Designing a minibinder against a DUF5675 domain-containing protein

The starting design is a helical minibinder of 63 residues that lies across the strands of its target, a DUF5675 domain-containing protein from a viral metagenome.

Target: MNLVILNRYETSKFGTFSRLYTLSPNIFECFALELPWKGNQQNISCIPKDEYEVMFSYSPHFGRVYRVLNVPNRSNILIHSGNYGGDKSQGLISDTYGCILLGRKIGYLHNQKAILLSKFAISDFVKSLNEESFKLIINEVY

Starting binder: MKEIRKILRFLVENGNYEELKEELKKVYPYPSVQEYVDKLSDKEVLEFVKRVFGLEDLEFKKQ

Predicted structure:
Amino acid sequence: MNLVILNRYETSKFGTFSRLYTLSPNIFECFALELPWKGNQQNISCIPKDEYEVMFSYSPHFGRVYRVLNVPNRSNILIHSGNYGGDKSQGLISDTYGCILLGRKIGYLHNQKAILLSKFAISDFVKSLNEESFKLIINEVY
Amino acid sequence: MKEIRKILRFLVENGNYEELKEELKKVYPYPSVQEYVDKLSDKEVLEFVKRVFGLEDLEFKKQ
């Protein structure tokens, strides 16, 4: 079984920032960004910490993506490209309604903390997993 | 995180790789991680700890 760990290490109005580690089949790591935790509320919260099945998919908008399966009370949770995961209720920019964004580095765009080089990170991530399914572990290490 | 890193470091420094695996299972109480960790060699579990917990200075130690 292919295995990926996402360790949430910081959360704020700018989003929930993580380090992501692919443990098998190949070694890979990058950063990830999700929305702030808002009780798993649809469209405004990151998803609950848990173990999830994840399968490779294709999005007309995002291209090659992964889909996180069986998230309680959520649908269409993807791992895809994007830069922002900010709290929209506080006027911040977000590229996600609960999906997980990947990036090679953390930085700032338009004075908002963001994840950068996202399309490269997604490409490398997909390649490291050979487009195969995996188990995703979302854990918190605050 | 600082507390768990101290525990993991102590276990590696004493060559206690079986207990290292048990500590990892406490940090990640998920069936798929437990199955993965159970299959790791002593050197592989050390590499996991070095990467994921930022303990790159650790060296393999035989018990």

The binder's Y28 and Y30, in a loop, meet the target around N7, I137 and N139. Binder helices 3 and 4 cover target L3, I5, Y21 and L23, with polar contacts to target E51 and E29 at the edges.

All structures and binding outcomes here are computed, and none has been measured. Each round alters the template, meaning the best design so far. Changes always refer to the binder, and target residues are marked as such.

Round 1. Y30M, F48L and R51Q come together. Y30 packs against target D50, E51, I137 and N139 and hydrogen-bonds to I138 and N139. F48 rests on target I5 and L23, while R51 touches target I27, hydrogen-bonds to the F28 backbone and forms a salt bridge with E29. Where does the variant stand against the template? Prediction: far behind. No reliable pose emerges. Losing two rings and a charge may be too much, but their effects cannot be separated.

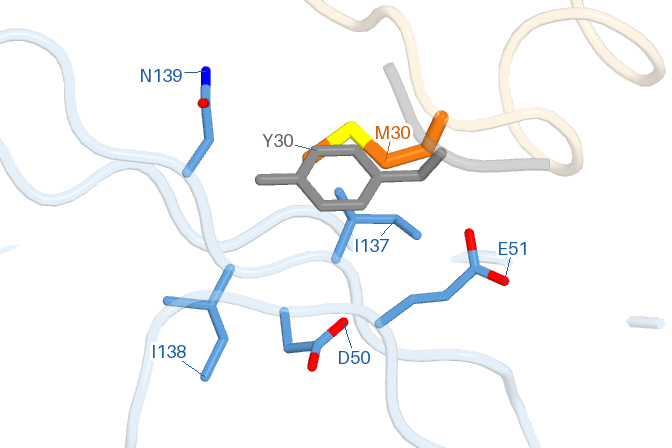
Y30M beside target D50, E51, I137, I138 and N139, with the old side chain gray, the new one orange and target residues blue. The close-ups each come from a single predicted structure, whose polar contacts are dashed; the text follows the consensus of the predictions, so the two can differ.

Round 2. Y36F removes the hydroxyl from a helix 3 ring lying on target L3 and L23. How does binding compare? Prediction: it is better, and Y36F enters the template. F36 keeps both contacts and adds target M1 and S24. In this setting, a less polar ring may settle more easily on the largely greasy patch.

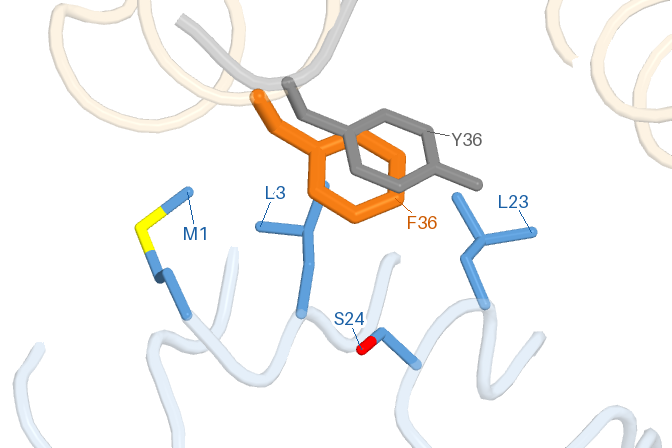
Y36F with target M1, L3, L23 and S24.

Round 3. F48L, alone, replaces the helix 4 ring that spans target I5 and L23. Does it weaken or strengthen the association? Prediction: it weakens it. L48 reaches only target L23, and a new hydrogen bond from S32 to target K135 does not compensate. Leucine seems too small to cover both hydrophobic side chains.

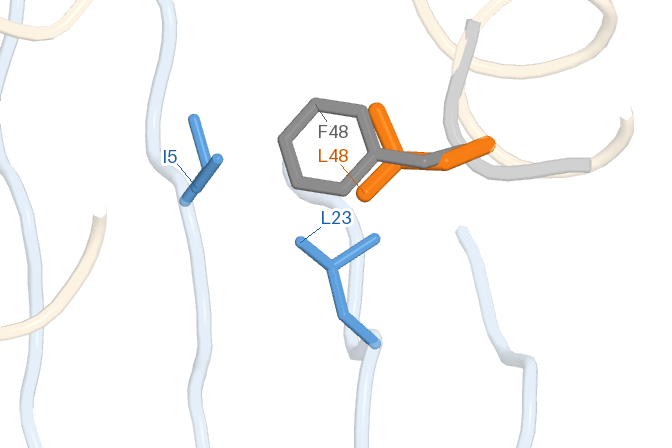
F48L with target I5 and L23.

Round 4. S32N is paired with R51K. S32, in helix 3, touches target M1 and K135 and hydrogen-bonds to target E51 through both backbone and side chain. R51 lies against target Y21 and I27 and pairs with E29. Does binding go down? Prediction: yes, sharply. The variant has no dependable pose. Asparagine may crowd a tight spot, though the lysine could also be responsible.

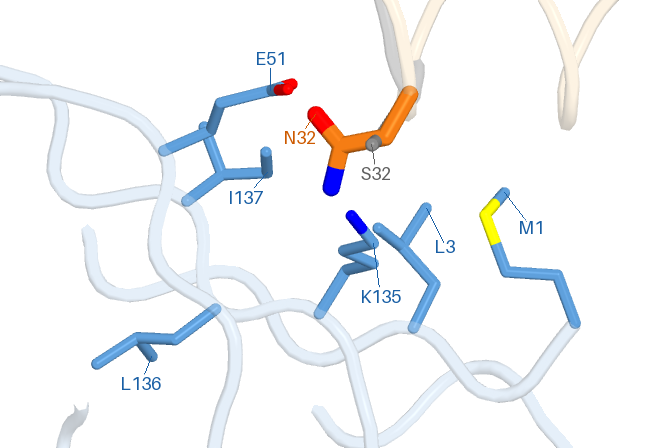
S32N, overlaid on the template's pose, near target M1, E51, K135 and I137.

Round 5. E47Q and R51V both alter helix 4. E47 has no steady contact, and R51 meets target Y21, I27 and E29. Does the binder bind better? Prediction: yes, and both changes are carried forward. V51 keeps target Y21 and I27 without the salt bridge, and Q47 grazes I27. Valine may suit these nonpolar neighbours, and removing E47's charge may ease repulsion from target E29. Neither is tested alone.

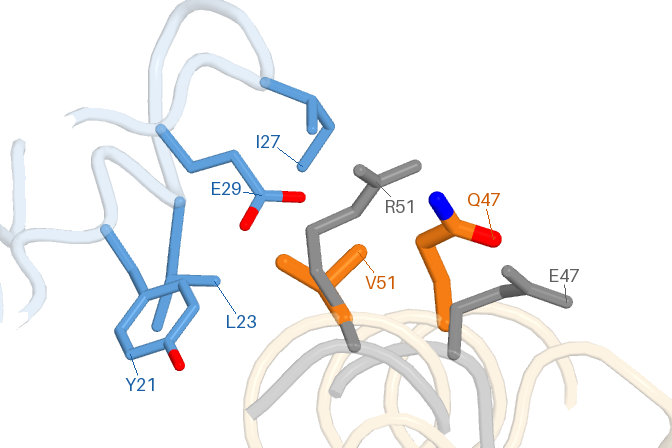
R51V and E47Q with target Y21, L23, I27 and E29.

Round 6. Y28M comes with F48L. Y28 packs against target I5, N7 and N139 and hydrogen-bonds to N7, while F48 covers target I5 and L23. Is the pair neutral? Prediction: no, it is very detrimental. M28 keeps only target N139 and L48 only L23, and Y30 and F36 also lose contacts. New contacts from binder M1 and V52 do not make up for this. Both residues leave target I5, which may explain a larger loss than in round 3.

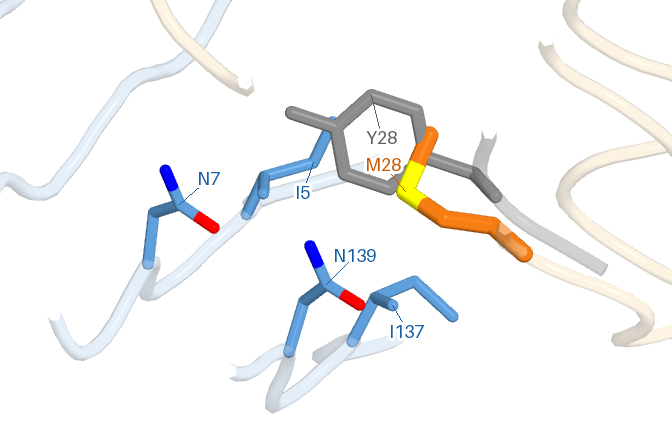
Y28M with target I5, N7, I137 and N139.

Round 7. S32A removes a hydroxyl that now hydrogen-bonds to target E51 and K135. Where does this variant stand? Prediction: about level, so the template stays. A32 retains the backbone bond to target E51 and the packing against target M1 and K135. The hydroxyl's bonds probably add little, since water can offer similar ones.

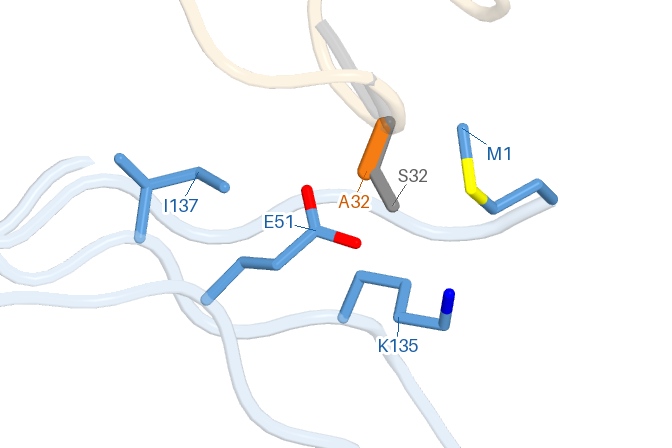
S32A with target M1, E51, K135 and I137.

Round 8. Y28S, F48Y and V52L are combined. Y28 meets target I5, N7 and N139, F48 meets target I5 and L23, and V52 meets target Y21 and L23. How does binding compare? Prediction: it is much worse. No convincing complex forms. Serine may leave a gap while the two larger side chains crowd helix 4's contact surface.

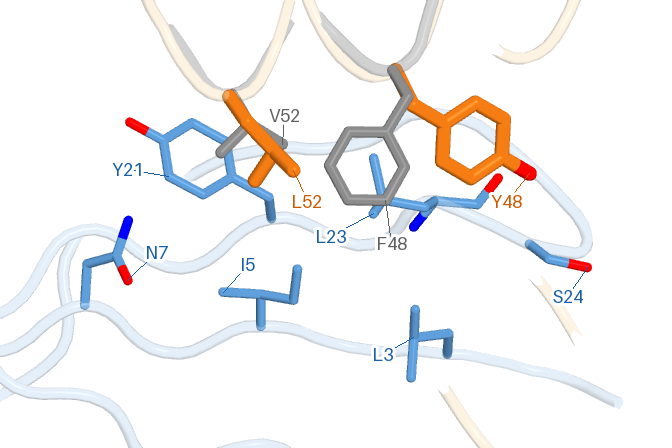
V52L and F48Y, overlaid on the template's pose, near target I5, N7, Y21 and L23.

Round 9. E18D, at a helix 2 position with no steady contact, joins S32A, which removes the hydroxyl bonded to target E51 and K135. Is the association weakened or strengthened? Prediction: neither, and the template stays. D18 remains off the interface, A32 behaves as before, and contact with target M1 passes from F36 to E35. Again the hydroxyl looks dispensable.

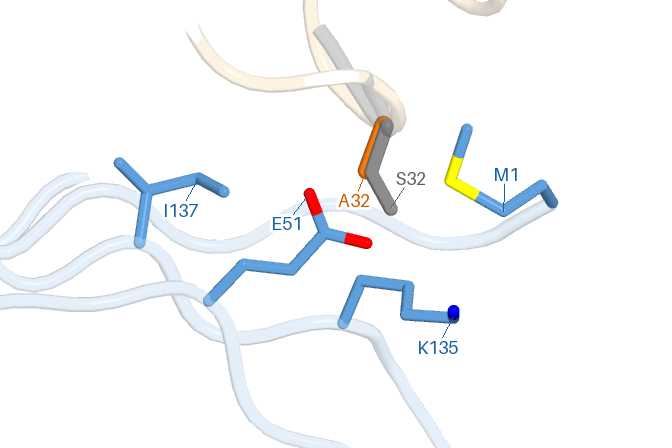
S32A beside target M1, E51, K135 and I137.

Round 10. E23F accompanies Y30F. E23, in helix 2, has no lasting contact. Y30 packs against target D50 and I137 and hydrogen-bonds to N139 and the I138 backbone. Does binding drop? Prediction: no, it stays about level, and neither change is kept. F23 makes no steady contact, and F30 packs against target D50, I137 and N139 without those bonds. The ring appears to do most of the work.

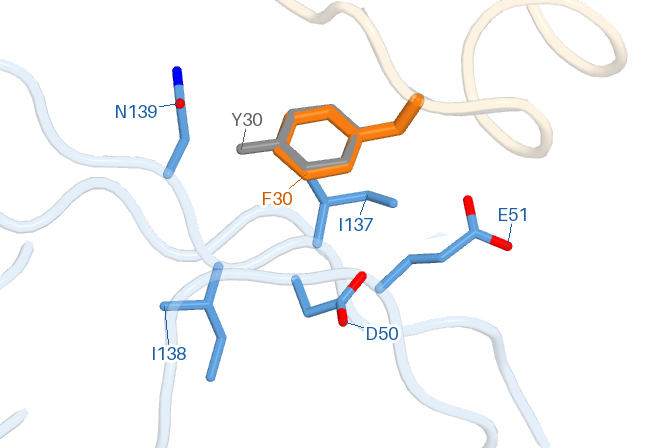
Y30F with target D50, E51, I137, I138 and N139.

Round 11. K43R exchanges positive side chains at a helix 4 position with no steady target contact. Is binding better? Prediction: no, about the same, and the template stays. R43 also remains clear of the target, as fits a conservative swap outside the interface.

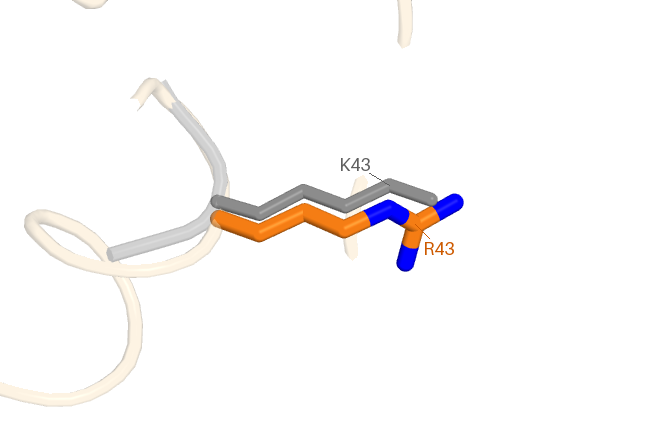
K43R, with no target residue near enough to draw.

Round 12. P31V replaces a proline at the start of helix 3 that only brushes target E51. Is this neutral? Prediction: no, it is strongly detrimental. The pose becomes uncertain, which so slight a contact does not explain. Proline's rigid backbone may start the helix and hold the preceding loop, with Y28 and Y30, in position.

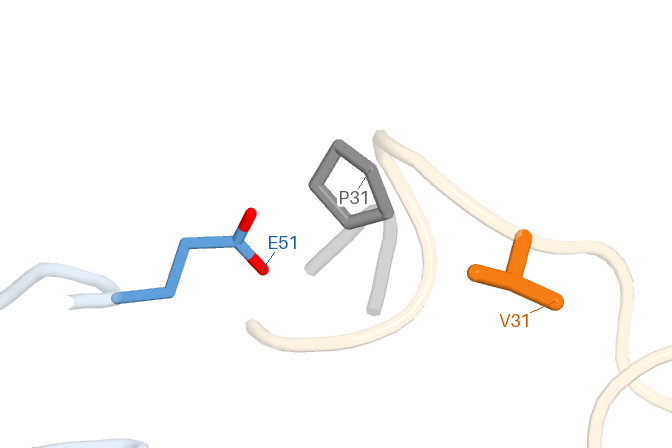
P31V, overlaid on the template's pose, beside target E51.

Round 13. Y28W, F36Y and V51A come together. Y28 contacts target I5, N7 and N139, F36 contacts target M1, L3, L23 and S24, and V51 contacts target Y21 and I27. Where does the variant stand? Prediction: far behind. It finds no trustworthy pose. Tryptophan may be too bulky or alanine too small, but no single cause is isolated.

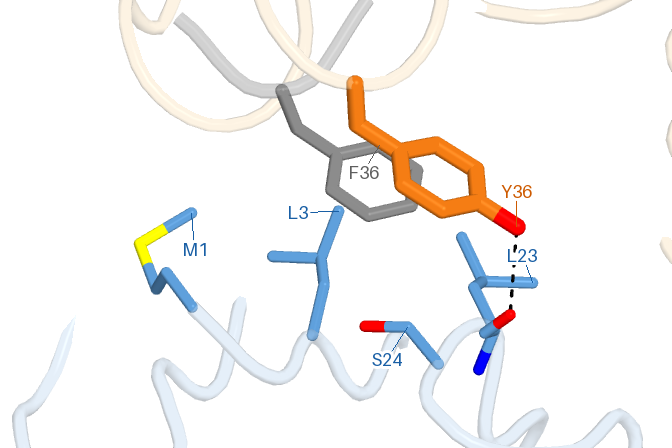
F36Y with target M1, L3, L23 and S24.

Round 14. M1D, V33I and F48W are combined. Binder M1 has no steady contact here, V33 in helix 3 touches target I137, and F48 covers target I5 and L23. How does binding compare? Prediction: it is much worse. D1 stays free, I33 adds target L3 and I5, and W48 keeps both partners. However, Y28 loses its packing on target N7, and F36 loses target M1. Extra bulk in the centre may displace neighbouring side chains.

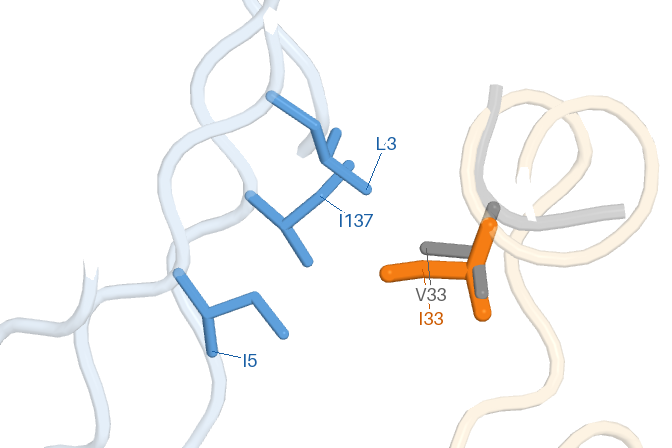
V33I with target L3, I5 and I137.

Round 15. Y28N, S32A and F36K alter the residues facing, respectively, target I5, N7 and N139; target E51 and K135; and target M1, L3, L23 and S24. Do they weaken or strengthen the association? Prediction: they weaken it greatly. No reliable pose is found. Since S32A is tolerated alone, putting polar groups in place of two rings on hydrophobic surface is the likelier cause.

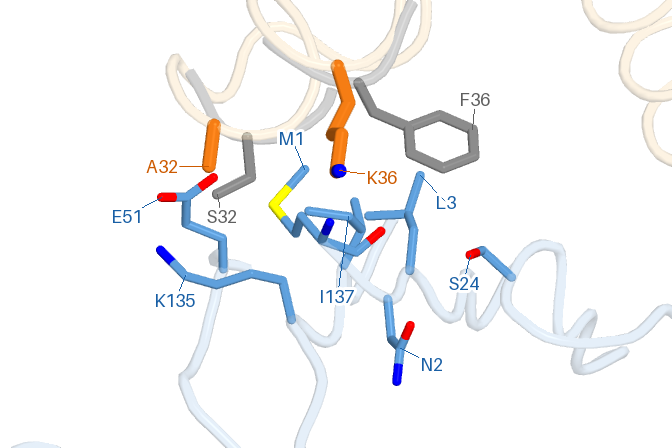
F36K and S32A, overlaid on the template's pose, near target M1, L3, S24, E51 and K135.

Round 16. Y30F, P31H and F48T come together. Y30 meets target D50, I137, I138 and N139, P31 skims target E51, and F48 covers target I5 and L23. Does binding go down? Prediction: yes, steeply. The binder's placement is unresolved. Earlier rounds point to the lost proline and the smaller residue at 48, more than to Y30F.

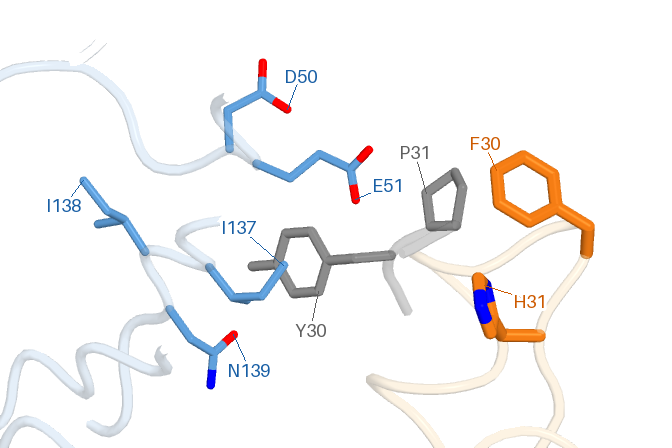
Y30F and P31H, overlaid on the template's pose, near target D50, E51, I137, I138 and N139.

Round 17. Y30F and S32A join E56K. Y30 hydrogen-bonds to target I138 and N139, S32 to target E51 and K135, and E56, in the loop after helix 4, has no steady contact. Is binding better? Prediction: yes, and all three enter the template. F30 and A32 keep their packing, K56 forms a salt bridge with target E29, and the V27 backbone bonds to target N139. The charge reversal is a plausible source of the gain, since the other two look neutral earlier, but it is not tested alone.

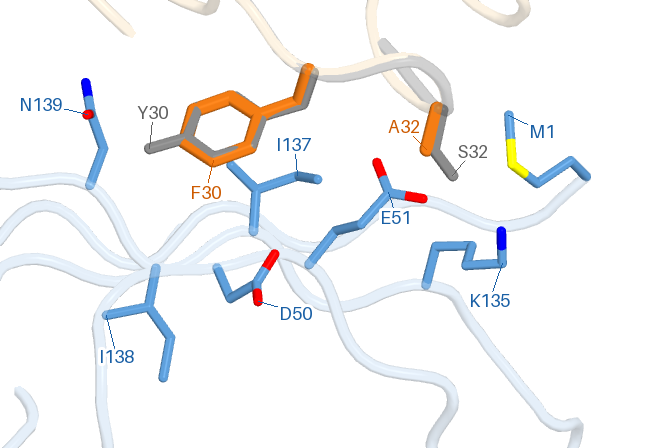
Y30F and S32A with target M1, D50, E51, K135, I137 and N139.

Round 18. F36Y restores the hydroxyl on the ring touching target M1, L3, L23 and S24, and K50R alters a helix 4 residue with no steady contact. Is the pair neutral? Prediction: yes, roughly, so the template stays. Y36 keeps only target L3, and R50 stays off the interface. The contacts do not explain the level result, and the advantage of phenylalanine in round 2 may depend on the surrounding sequence.

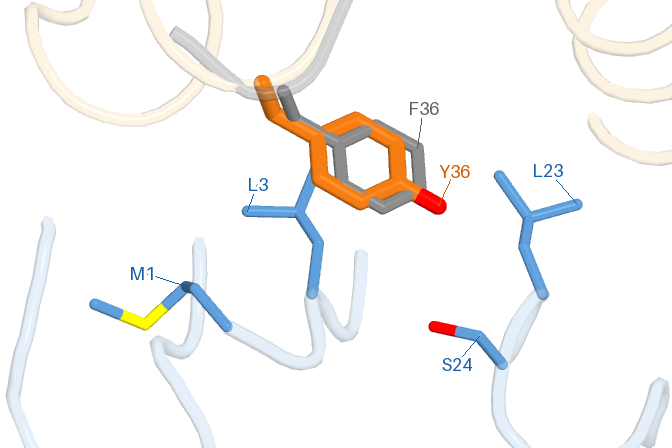
F36Y beside target M1, L3, L23 and S24.

The best design overall comes from round 17 and carries Y30F, S32A, Y36F, E47Q, R51V and E56K. It has a confidently modelled interface and is predicted to bind far better than the start.

Final binder: MKEIRKILRFLVENGNYEELKEELKKVYPFPAVQEFVDKLSDKEVLQFVKVVFGLKDLEFKKQ

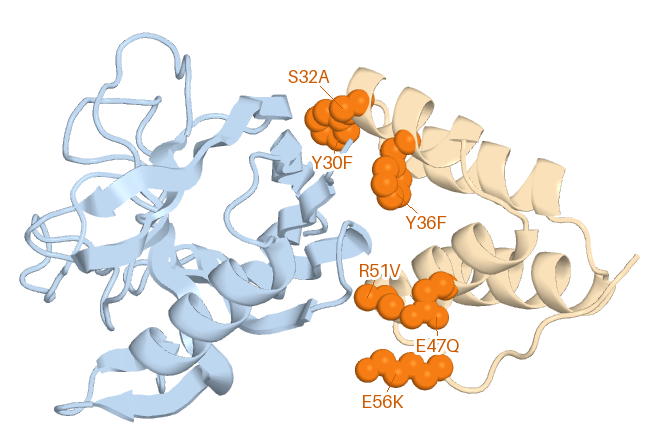
The final complex, with the target pale blue, the binder pale orange and side chains that differ from the start as orange spheres.

For this target, the predictions favor well-fitted hydrophobic cover of the strands. On the binder, that means phenylalanine at 48 over target I5 and L23, and tyrosine at 28 by target I5, N7 and N139, although 28 is only ever changed in combination. Positions 30 and 36 suit aromatic rings, with no need for a hydroxyl. Valines at 33, 51 and 52 complete the packing against target I137, Y21, L23 and I27.

At the edges, the predictions favor proline at 31, a small residue at 32 whose backbone bonds to target E51, and probably lysine at 56 facing target E29. They count against replacing the proline or shrinking F48 and, less certainly, against adding bulk in the centre or trading the rings for small or charged side chains.